# Mutating an antibody Fv against a DUF6883 protein

The target is a DUF6883 domain-containing protein from Verrucomicrobia subdivision 6, and the sequence used may be just one domain of it. The site combines helical surface with neighboring loops.

Target: MSSHDWQIEKSKITDYLLNERHPQGKAKALWFQSHGFHRKKWRVLLNSIRALLENRESEVMTNSPFGCRIVIRGTIPTPQGNPVRIITVWQRDRQTLAPRLITAYPDRR

Starting Fv: VH: DVQLQESGPGLVKPSQSLSLTCSVTGYSISNIALWNWIRQFPGNKLEWMGYIDNDGSISYNPSLKNRVSITRDTSKNQFFLKLNSVTAEDTARYYCTRKYSGTEYWGQGTLVTVSA VL: DIVMTQSQKFMSTSVGDRVSITCKASQNINEYLAWYQQKPGQSPKLLIYSADSRSTGVPDRFTGSGSGTDFTLTINNMKSEDLADYFCQQRFTSPMTFGAGTKLELK

Modelled complex:
């Protein structure tokens, strides 16, 4: 299954990753926004995460009875021009389904 | 409102260092943003020189061959450009900018002439 | 470095016209392109980022389009205050490089 089939839901971006009022996502949203990502242009962040999937620096998979968790690290371009390192976390609920994006955040921890 | 003002010597001799200050009002440079230096040569060509972010992380244009350094003083709300070993080719108008969330503030720019 | 080419150094136009300024990247930059306006004696002003997003306060007669390598800034209903130099800048790969500019002039 190719990486362009991986699922990045609009609501994950608009309601969480770029939502500065989200209780758990606020710090992530402010960080992405500082690099020129904007909720009104949510597809720009989607495209940066897609670019990460095409140039992965690392990929770690953890299997469980409930599926597979996939952690991908790498560098993404930003609208303001400063490349940044991020971590993305994905979940594949069944082996027949594409992974879906759970979260993304700076790789400085 | 955020305002940026460049200051420094307008004339620098070849082989010396160019040092400029960007003074920022209306926004703390420790708050989330990117703090850039950009220069414009005679003939209007623009060149990005580098940035320092709110955490102090730096990125430089590699074409400047490590001649450039950008630093800050958060207590004075200022950030600085130093360019070493200047030549006449470094004659330009130097701008400081703040970039945040698709919005930009620019200083008026300061002309620096490199001449013997 | 990514080379940004604005093939027209000068463009003649009239008030009320639709004007299109082009910019070509030497390699794919996706949508990470900005347009700047610079009037005589002033600092550059950001018009468009992310290829088609207007910066705050930019009139809607300015529109950006394109992706990949070919980009266009369009000014609908050209006004006299729009006479300026226009620069593109790629923001996909460091260093962030500019086009050489296009100057709009009256016919």
């Amino acid at each position: 299954m190719s990486s362009h089939d991986w699922q990045i839901e609009k609501s994950k971006i608009t309601d969480y990753l770029l939502n500065e009022r989200h209780p758990q996502g606020k710090a992530k949203a402010l960080w992405f926004q500082s690099h020129g990502f904007h909720r009104k242009k949510w597809r720009v962040l989607l495209n940066s995460i897609r670019a990460l999937l095409e140039n992965r620096e690392s990929e770690v998979m953890t299997n469980s009875p409930f599926g597979c968790r996939i952690v991908i690290r790498g560098t993404i371009p930003t609208p303001q021009g400063n490349p940044v390192r991020i971590i993305t976390v994905w979940q594949r609920d069944r082996q027949t389904l594409a992974p879906r994006l759970i979260t993304a955040y700076p790789d400085r921890r | 409102d955020v305002q940026l003002q460049e200051s420094g010597p307008g004339l620098v001799k070849p082989s010396q260092s160019l040092s400029l200050t960007c003074s920022v009002t209306g926004y703390s440079i420790s708050n989330i943003a990117l703090w850039n230096w950009i220069r414009q040569f005679p003939g209007n060509k623009l060149e990005w020189m580098g940035y320092i972010d709110n955490d102090g992380s730096i990125s430089y244009n590699p074409s400047l061959k490590n001649r450039v350094s950008i630093t800050r003083d958060t207590s004075k709300n200022q950030f600085f450009l130093k360019l070493n070993s200047v030549t006449a080719e470094d004659t330009a108008r130097y701008y400081c900018t703040r970039k945040y969330s698709g919005t930009e503030y620019w200083g008026q720019g300061t002309l620096v002439t490199v001449s013997a | 470095d990514i080379v940004m080419t604005q093939s027209q150094k000068f463009m003649s136009t009239s008030v009320g016209d639709r004007v299109s300024i082009t910019c070509k990247a030497s390699q794919n930059i996706n949508e990470y392109l900005a347009w700047y306006q610079q009037k005589p004696g002033q600092s550059p002003k950001l018009l468009i980022y992310s290829a088609d997003s207007r910066s705050t306060g930019v009139p809607d007669r300015f529109t950006g389009s394109g992706s990949g390598t070919d980009f266009t800034l369009t000014i609908n209903n050209m006004k006299s205050e729009d006479l300026a130099d226009y620069f593109c800048q790629q923001r996909f790969t460091s260093p962030m490089t500019f086009g050489a500019g296009t100057k709009l002039e009256l016919k």

Numbering runs sequentially along each chain. Antibody residues carry VH or VL, and unlabeled residues belong to the target. The site includes helical Ser34, Val44, Asn47 and Ser48, loop residues His38 and Lys41, and a proline-rich loop from Pro77 to Pro83.

All structures here are generated by a model and all binding effects are predicted by scoring them, so nothing is measured. Each step mutates the baseline, meaning the best design so far.

## Step 1: VH serine 101 to leucine, VL serine 50 to alanine, VL serine 53 to aspartate

This variant scores far below the baseline. VH Leu101 keeps the backbone hydrogen bond to Gln80 and adds contact with Ser34. VL Ala50 rests on Pro79 and bonds to Lys41 through its backbone, while VL Asp53 forms a hydrogen bond with His38 and a salt bridge with Lys41. Both replace serines that only grazed the target. These apparent gains do not explain the loss, and the mutations are dropped.

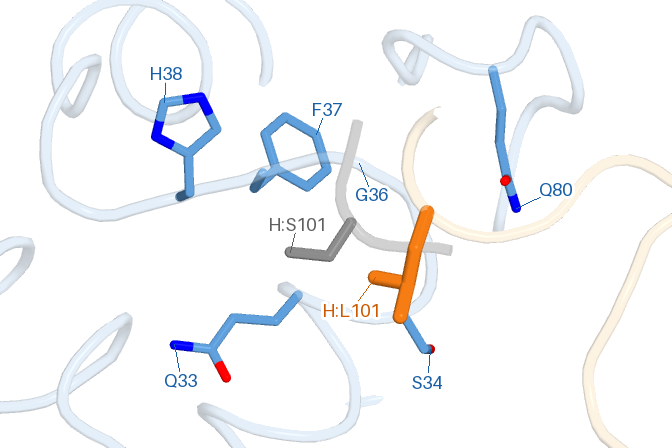
VH serine 101 to leucine near Ser34 and Gln80, with the old side chain gray, the new one orange and target residues blue. These views use one predicted model apiece and draw its polar contacts as dashes; the description keeps to bonds found in a majority of the models.

## Step 2: VL aspartate 52 to glutamine

Predicted binding is greatly reduced. VL Asp52, in CDR-L2, forms a salt bridge with Lys41, and with glutamine the model cannot place the antibody reliably. A neutral amide can hydrogen-bond to lysine but offers no opposing charge, which may account for the loss. Aspartate stays.

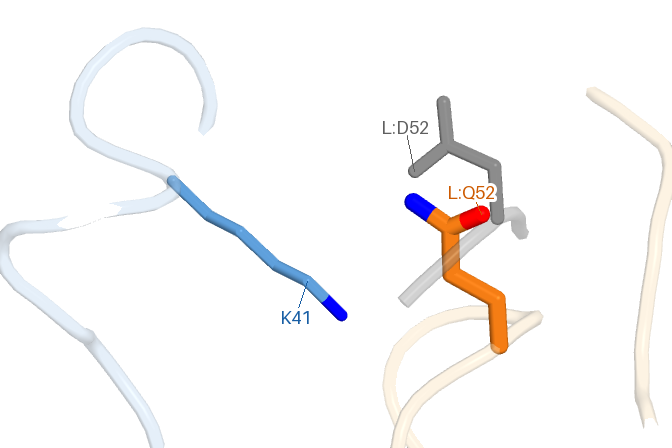
VL aspartate 52 to glutamine beside Lys41.

## Step 3: VH glycine 102 to isoleucine

Predicted binding is essentially unchanged. VH Gly102, in CDR-H3, brushes Gly36 and Gln80. Isoleucine settles against Gly36, and VH Lys99 gains a hydrogen bond to the Gln80 backbone. There seems to be room for a branched side chain but little reward for it, so glycine is kept.

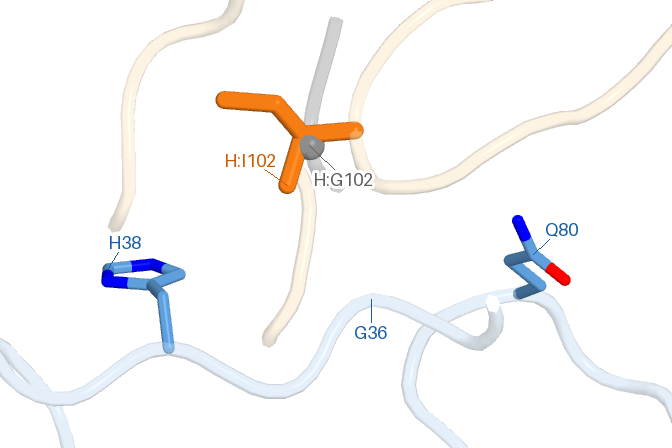
VH glycine 102 to isoleucine among Gly36, His38 and Gln80.

## Step 4: VH isoleucine 32 to lysine

The variant scores about level with the baseline. VH Ile32, in CDR-H1, leans on Ser34, whereas lysine only skims Ser34 and Trp31. Loosening this contact costs little, suggesting a tolerant position. The baseline stands.

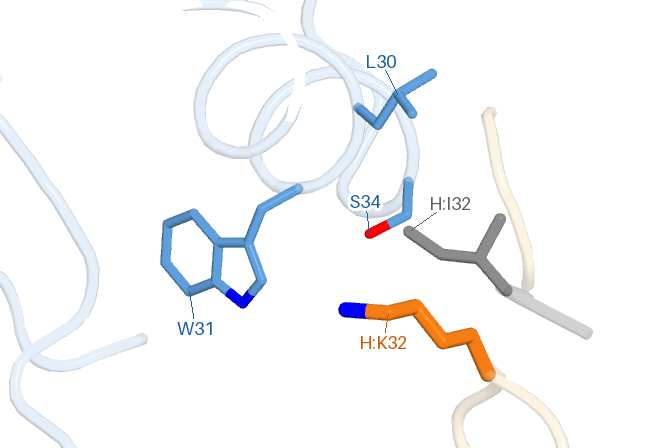
VH isoleucine 32 to lysine near Trp31 and Ser34.

## Step 5: VL glutamate 31 to glutamine, VL arginine 91 to tyrosine

The pair is a much poorer predicted binder and is discarded. In the baseline, VL Glu31 touches Val44 and hydrogen-bonds to Asn47. VL Arg91, in CDR-L3, lies along Gln80 and Gly81 and bonds to the Pro79 backbone. The variant's pose is uncertain. A rigid ring may copy arginine's flexible reach poorly, but either mutation could be responsible.

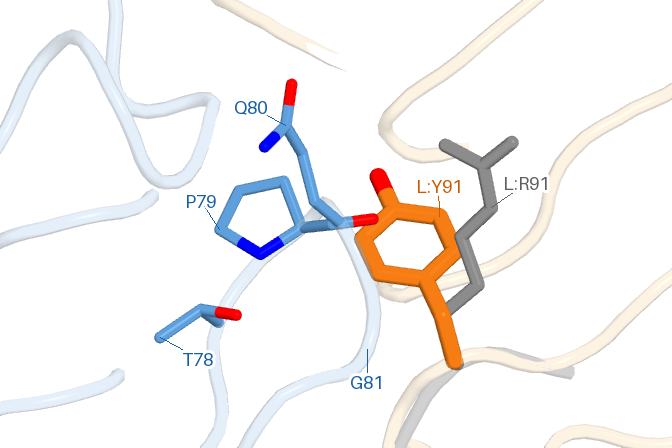
VL arginine 91 to tyrosine near Pro79, Gln80 and Gly81, with the variant laid onto the earlier design's pose.

## Step 6: VH tyrosine 51 to arginine, VL tyrosine 32 to aspartate

This variant is markedly inferior by the score. VH Tyr51 normally rests on Asn82, while VL Tyr32 covers Val44 and Pro77 to Pro79 and hydrogen-bonds to Ser48. No dependable pose emerges without them. Burying aspartate against a largely nonpolar patch would probably be costly, though its effect is not isolated. Both tyrosines remain.

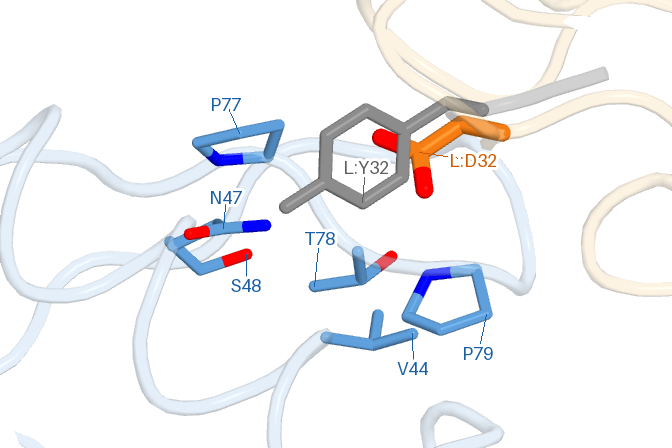
VL tyrosine 32 to aspartate near Val44, Ser48 and Pro77 to Pro79.

## Step 7: VH tyrosine 100 to serine, VL glutamate 31 to tryptophan, VL phenylalanine 92 to tryptophan

Together these are predicted to destabilize the complex severely. The original residues meet Ser34 and Gln80 (VH Tyr100), Val44 and Asn47 (VL Glu31), and Pro77 (VL Phe92). Serine removes contact surface and the tryptophans may crowd the site, but the unsettled pose cannot confirm either idea. None is retained.

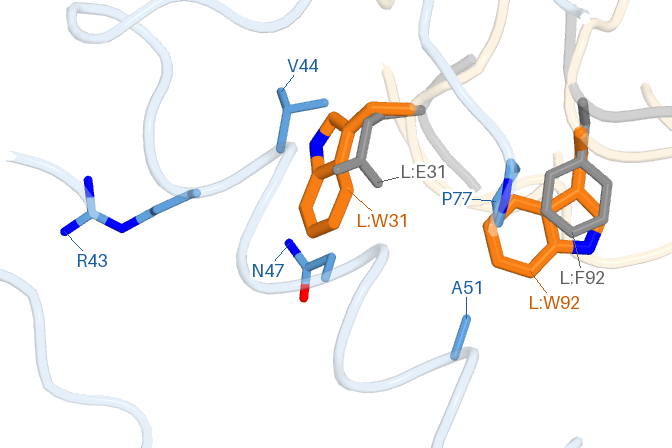
VL glutamate 31 to tryptophan and VL phenylalanine 92 to tryptophan near Val44, Asn47 and Pro77.

## Step 8: VH glycine 102 to proline, VL aspartate 52 to glutamate

The result falls far below the baseline in score, with no trustworthy pose. Glutamate preserves the charge that pairs with Lys41 but extends it by one carbon. Proline restricts the CDR-H3 backbone beside Gln80 in a way the tolerated isoleucine does not. Either could upset the fit, and neither carries forward.

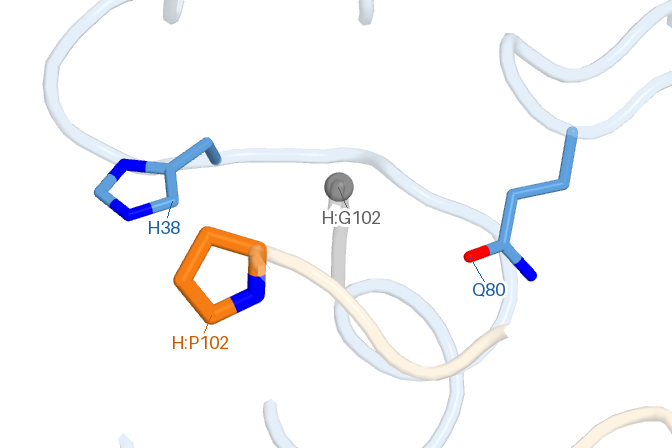
VH glycine 102 to proline near His38 and Gln80, with the variant laid onto the earlier design's pose.

## Step 9: VH tyrosine 51 to leucine, VL tyrosine 32 to arginine

Predicted binding is sharply reduced, and the baseline holds. The rings against Asn82 and the Pro77 to Pro79 patch are again removed, and the placement becomes doubtful. Both charges have now fared badly at VL 32, consistent with a nonpolar preference, but each came with the loss of VH Tyr51.

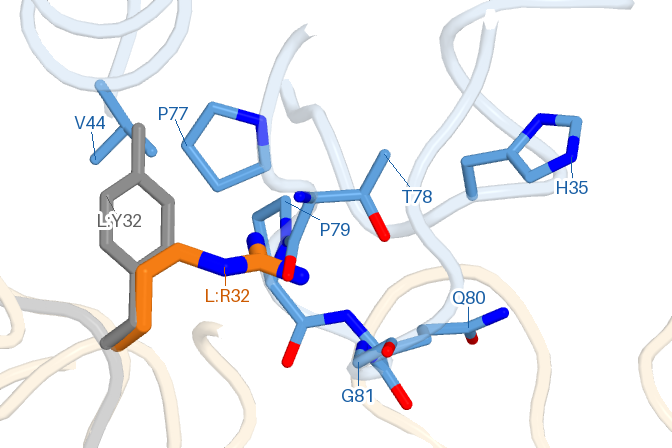
VL tyrosine 32 to arginine near Val44 and Pro77 to Pro79, with the variant laid onto the earlier design's pose.

## Step 10: VH lysine 99 to asparagine, VL arginine 91 to isoleucine

This is a far poorer predicted binder, so both are set aside. VH Lys99 lightly touches Gln80, and VL Arg91 bonds to the adjacent Pro79 backbone, which an isoleucine side chain cannot do. The pose is unreliable. Losing long, basic side chains around this loop is a plausible cause, with the share of each unknown.

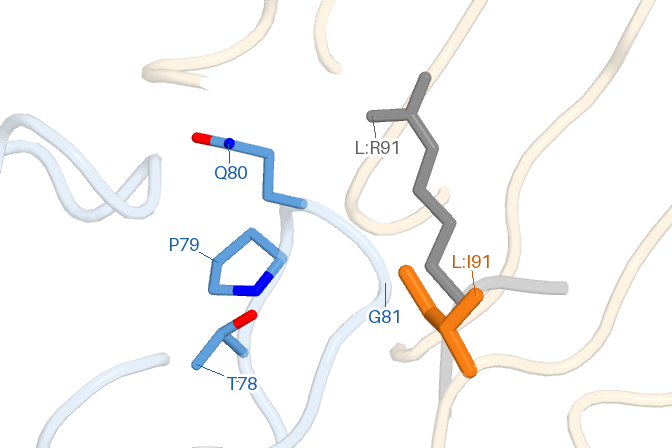
VL arginine 91 to isoleucine beside Thr78 to Gly81.

## Step 11: VH leucine 34 to phenylalanine, VL tyrosine 49 to arginine

By the score, the variant is greatly inferior and is not kept. VH Leu34 sits against Asn82, and the framework residue VL Tyr49 grazes Gly36 and His38. The model finds no convincing arrangement afterward. Phenylalanine may be too bulky, or arginine may sit poorly near His38.

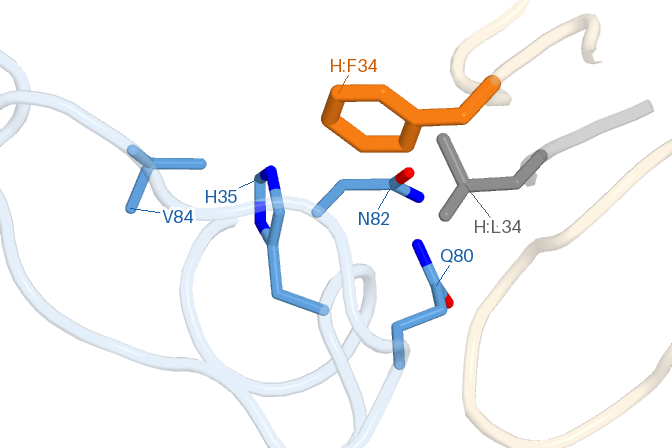
VH leucine 34 to phenylalanine near His35, Gln80 and Asn82.

## Step 12: VH lysine 99 to tyrosine

This mutation alone is predicted to destabilize the complex strongly. The faint contact of VH Lys99 with Gln80 hardly explains that, and the variant's pose is uncertain. Lysine may support the shape of CDR-H3 or supply a charged donor that neither tyrosine nor asparagine matches. It stays.

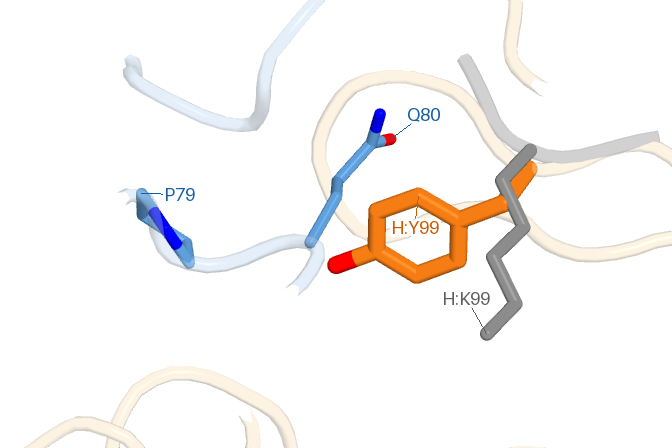
VH lysine 99 to tyrosine near Pro79 and Gln80, with the variant laid onto the earlier design's pose.

## Step 13: VL aspartate 52 to leucine

Leucine scores far below the baseline. It cannot form the salt bridge to Lys41, and the antibody again lacks a reliable placement. With the glutamine result, this suggests that the negative charge matters, while the confounded glutamate result leaves open whether length does too. Aspartate remains.

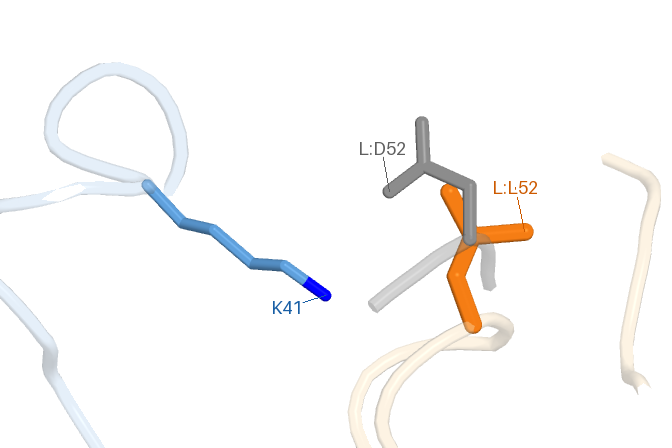
VL aspartate 52 to leucine beside Lys41.

## Step 14: VH serine 101 to glycine

Predicted binding is improved. VH Gly101 keeps the backbone hydrogen bond to Gln80 and adds a backbone-to-backbone bond with Ser34, so this CDR-H3 residue now links the helix and the proline-rich loop. Glycine's flexibility may make that geometry easier to reach. This variant becomes the baseline.

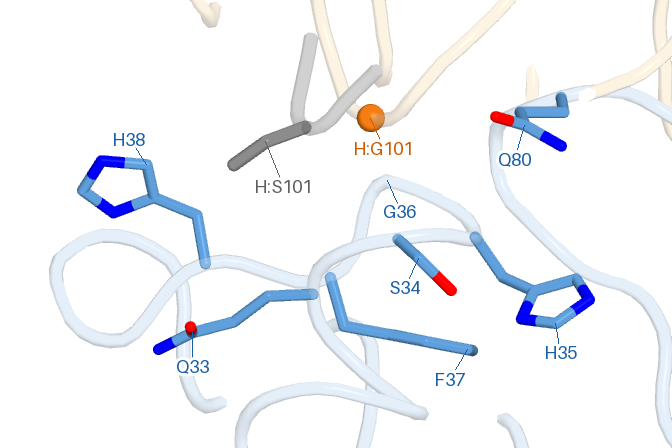
VH serine 101 to glycine near Ser34 and Gln80.

## Step 15: VH tyrosine 100 to histidine, VL glutamate 31 to leucine, VL arginine 91 to tyrosine

The trio is far inferior by the score and is dropped. It alters the side chain against Ser34 and replaces those that hydrogen-bond to Asn47 and the Pro79 backbone, leaving the pose in doubt. Every variant lacking VL Glu31 or VL Arg91 has fared badly, although neither has been mutated alone.

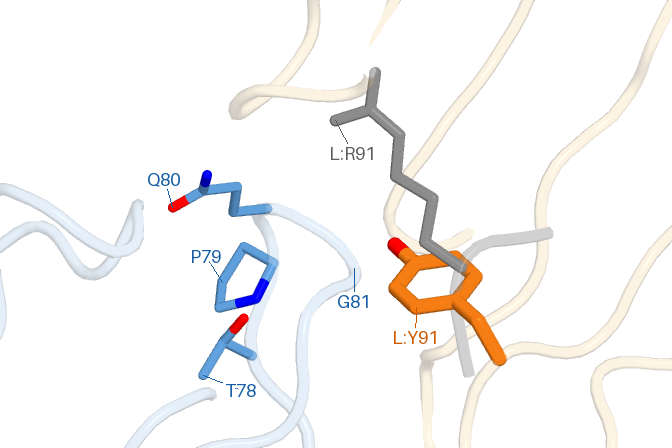
VL arginine 91 to tyrosine beside Thr78 to Gly81.

## Step 16: VH isoleucine 32 to glutamine, VL serine 94 to leucine

This pair is a better predicted binder. VH Gln32 maintains the contact with Ser34. VL Ser94, in CDR-L3, has no lasting contact with the target, whereas leucine reaches Pro83. Nonpolar contact with a proline ring is a reasonable source of the gain, but glutamine may contribute too. Both join the baseline.

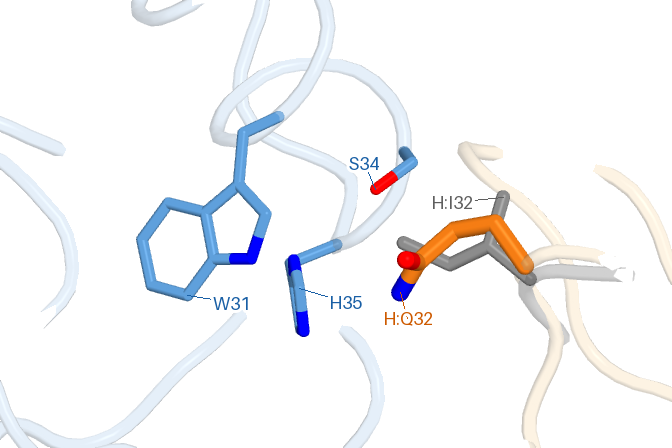
VH isoleucine 32 to glutamine near Trp31, Ser34 and His35.

## Step 17: VH leucine 34 to valine, VH aspartate 55 to glutamate, VL tyrosine 32 to methionine

The combination is predicted to stabilize the complex. VH Val34 still meets Asn82, and VH Glu55, in CDR-H2, keeps the salt bridge that aspartate makes with Arg108. VL Met32 lies on Pro77 to Pro79 but gives up the Val44 contact and the Ser48 hydrogen bond.

The contacts alone do not explain the gain. Flexible, nonpolar methionine may fit the prolines well, yet no mutation can be credited separately. All three carry forward.

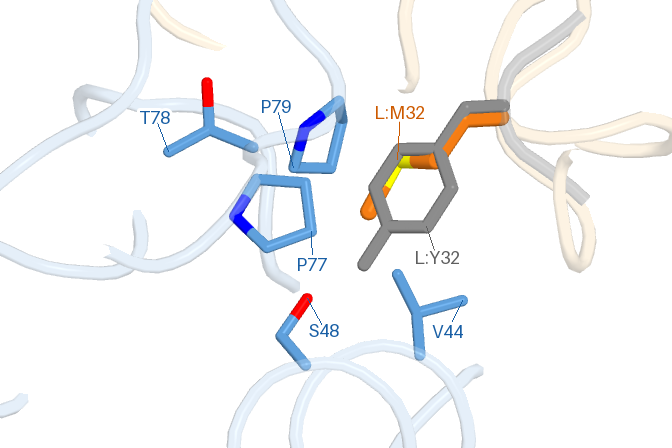
VL tyrosine 32 to methionine near Val44, Ser48 and Pro77 to Pro79.

## Step 18: VH tyrosine 100 to leucine, VH glycine 101 to serine

Predicted binding stays about the same. VH Leu100 reproduces tyrosine's contact with Ser34 and its backbone bond to Gln80. VH Ser101 keeps glycine's backbone bonds and adds a hydrogen bond to the Gln33 backbone, while VH Gly102 gains a backbone bond to Gln80. Glycine is therefore not required for the Ser34 bond in this setting. The extra bonds bring no net gain, and the baseline is kept.

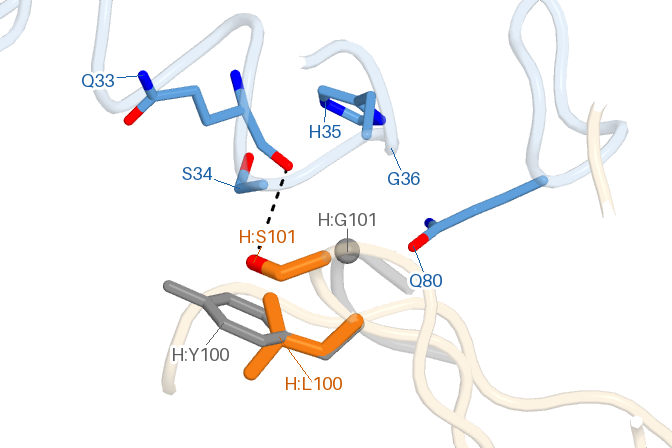
VH glycine 101 to serine and VH tyrosine 100 to leucine near Gln33, Ser34 and Gln80.

## The resulting design

The best design comes from step 17. It scores far above the start and has a confidently modeled interface. Its mutations give VH Gln32, Val34, Glu55 and Gly101, and VL Met32 and Leu94.

Final Fv: VH: DVQLQESGPGLVKPSQSLSLTCSVTGYSISNQAVWNWIRQFPGNKLEWMGYIDNEGSISYNPSLKNRVSITRDTSKNQFFLKLNSVTAEDTARYYCTRKYGGTEYWGQGTLVTVSA VL: DIVMTQSQKFMSTSVGDRVSITCKASQNINEMLAWYQQKPGQSPKLLIYSADSRSTGVPDRFTGSGSGTDFTLTINNMKSEDLADYFCQQRFTLPMTFGAGTKLELK

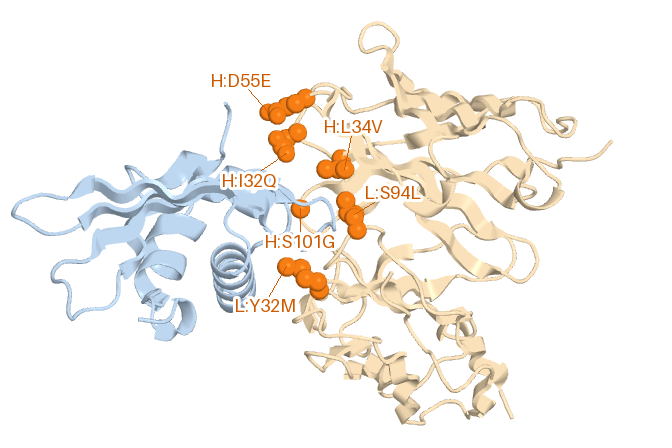
The whole final complex, with the target pale blue, the binder pale orange and side chains that differ from the start as orange spheres.

## What this target wants

The predictions favor a binder that surrounds the Pro77 to Pro83 loop. Nonpolar side chains suit its prolines: VL Met32 on Pro77 to Pro79, VL Phe92 on Pro77 and VL Leu94 on Pro83. VL Met96 covers Gly81, and VH Val34 and VH Tyr51 meet Asn82. The loop's backbone takes hydrogen bonds from the long, basic VL Arg91 and VH Lys99.

CDR-H3 joins Ser34 to Gln80, largely through its backbone. A small residue at VH 101 suits this, with tyrosine at VH 100 or leucine when paired with VH Ser101. Around the edge, the predictions favor acidic partners, VL Asp52 for Lys41 and VH Glu55 for Arg108, along with VL Glu31 bonding to Asn47.

The clearest things to avoid are neutralizing VL Asp52 and putting tyrosine at VH 99, since each is predicted to be very costly alone. Charge at VL 32, proline at VH 102, a ring at VH 34, and replacement of VH Tyr51, VL Glu31 or VL Arg91 also look risky, though that evidence comes only from combined mutations. Added contacts by themselves do not guarantee better predicted binding.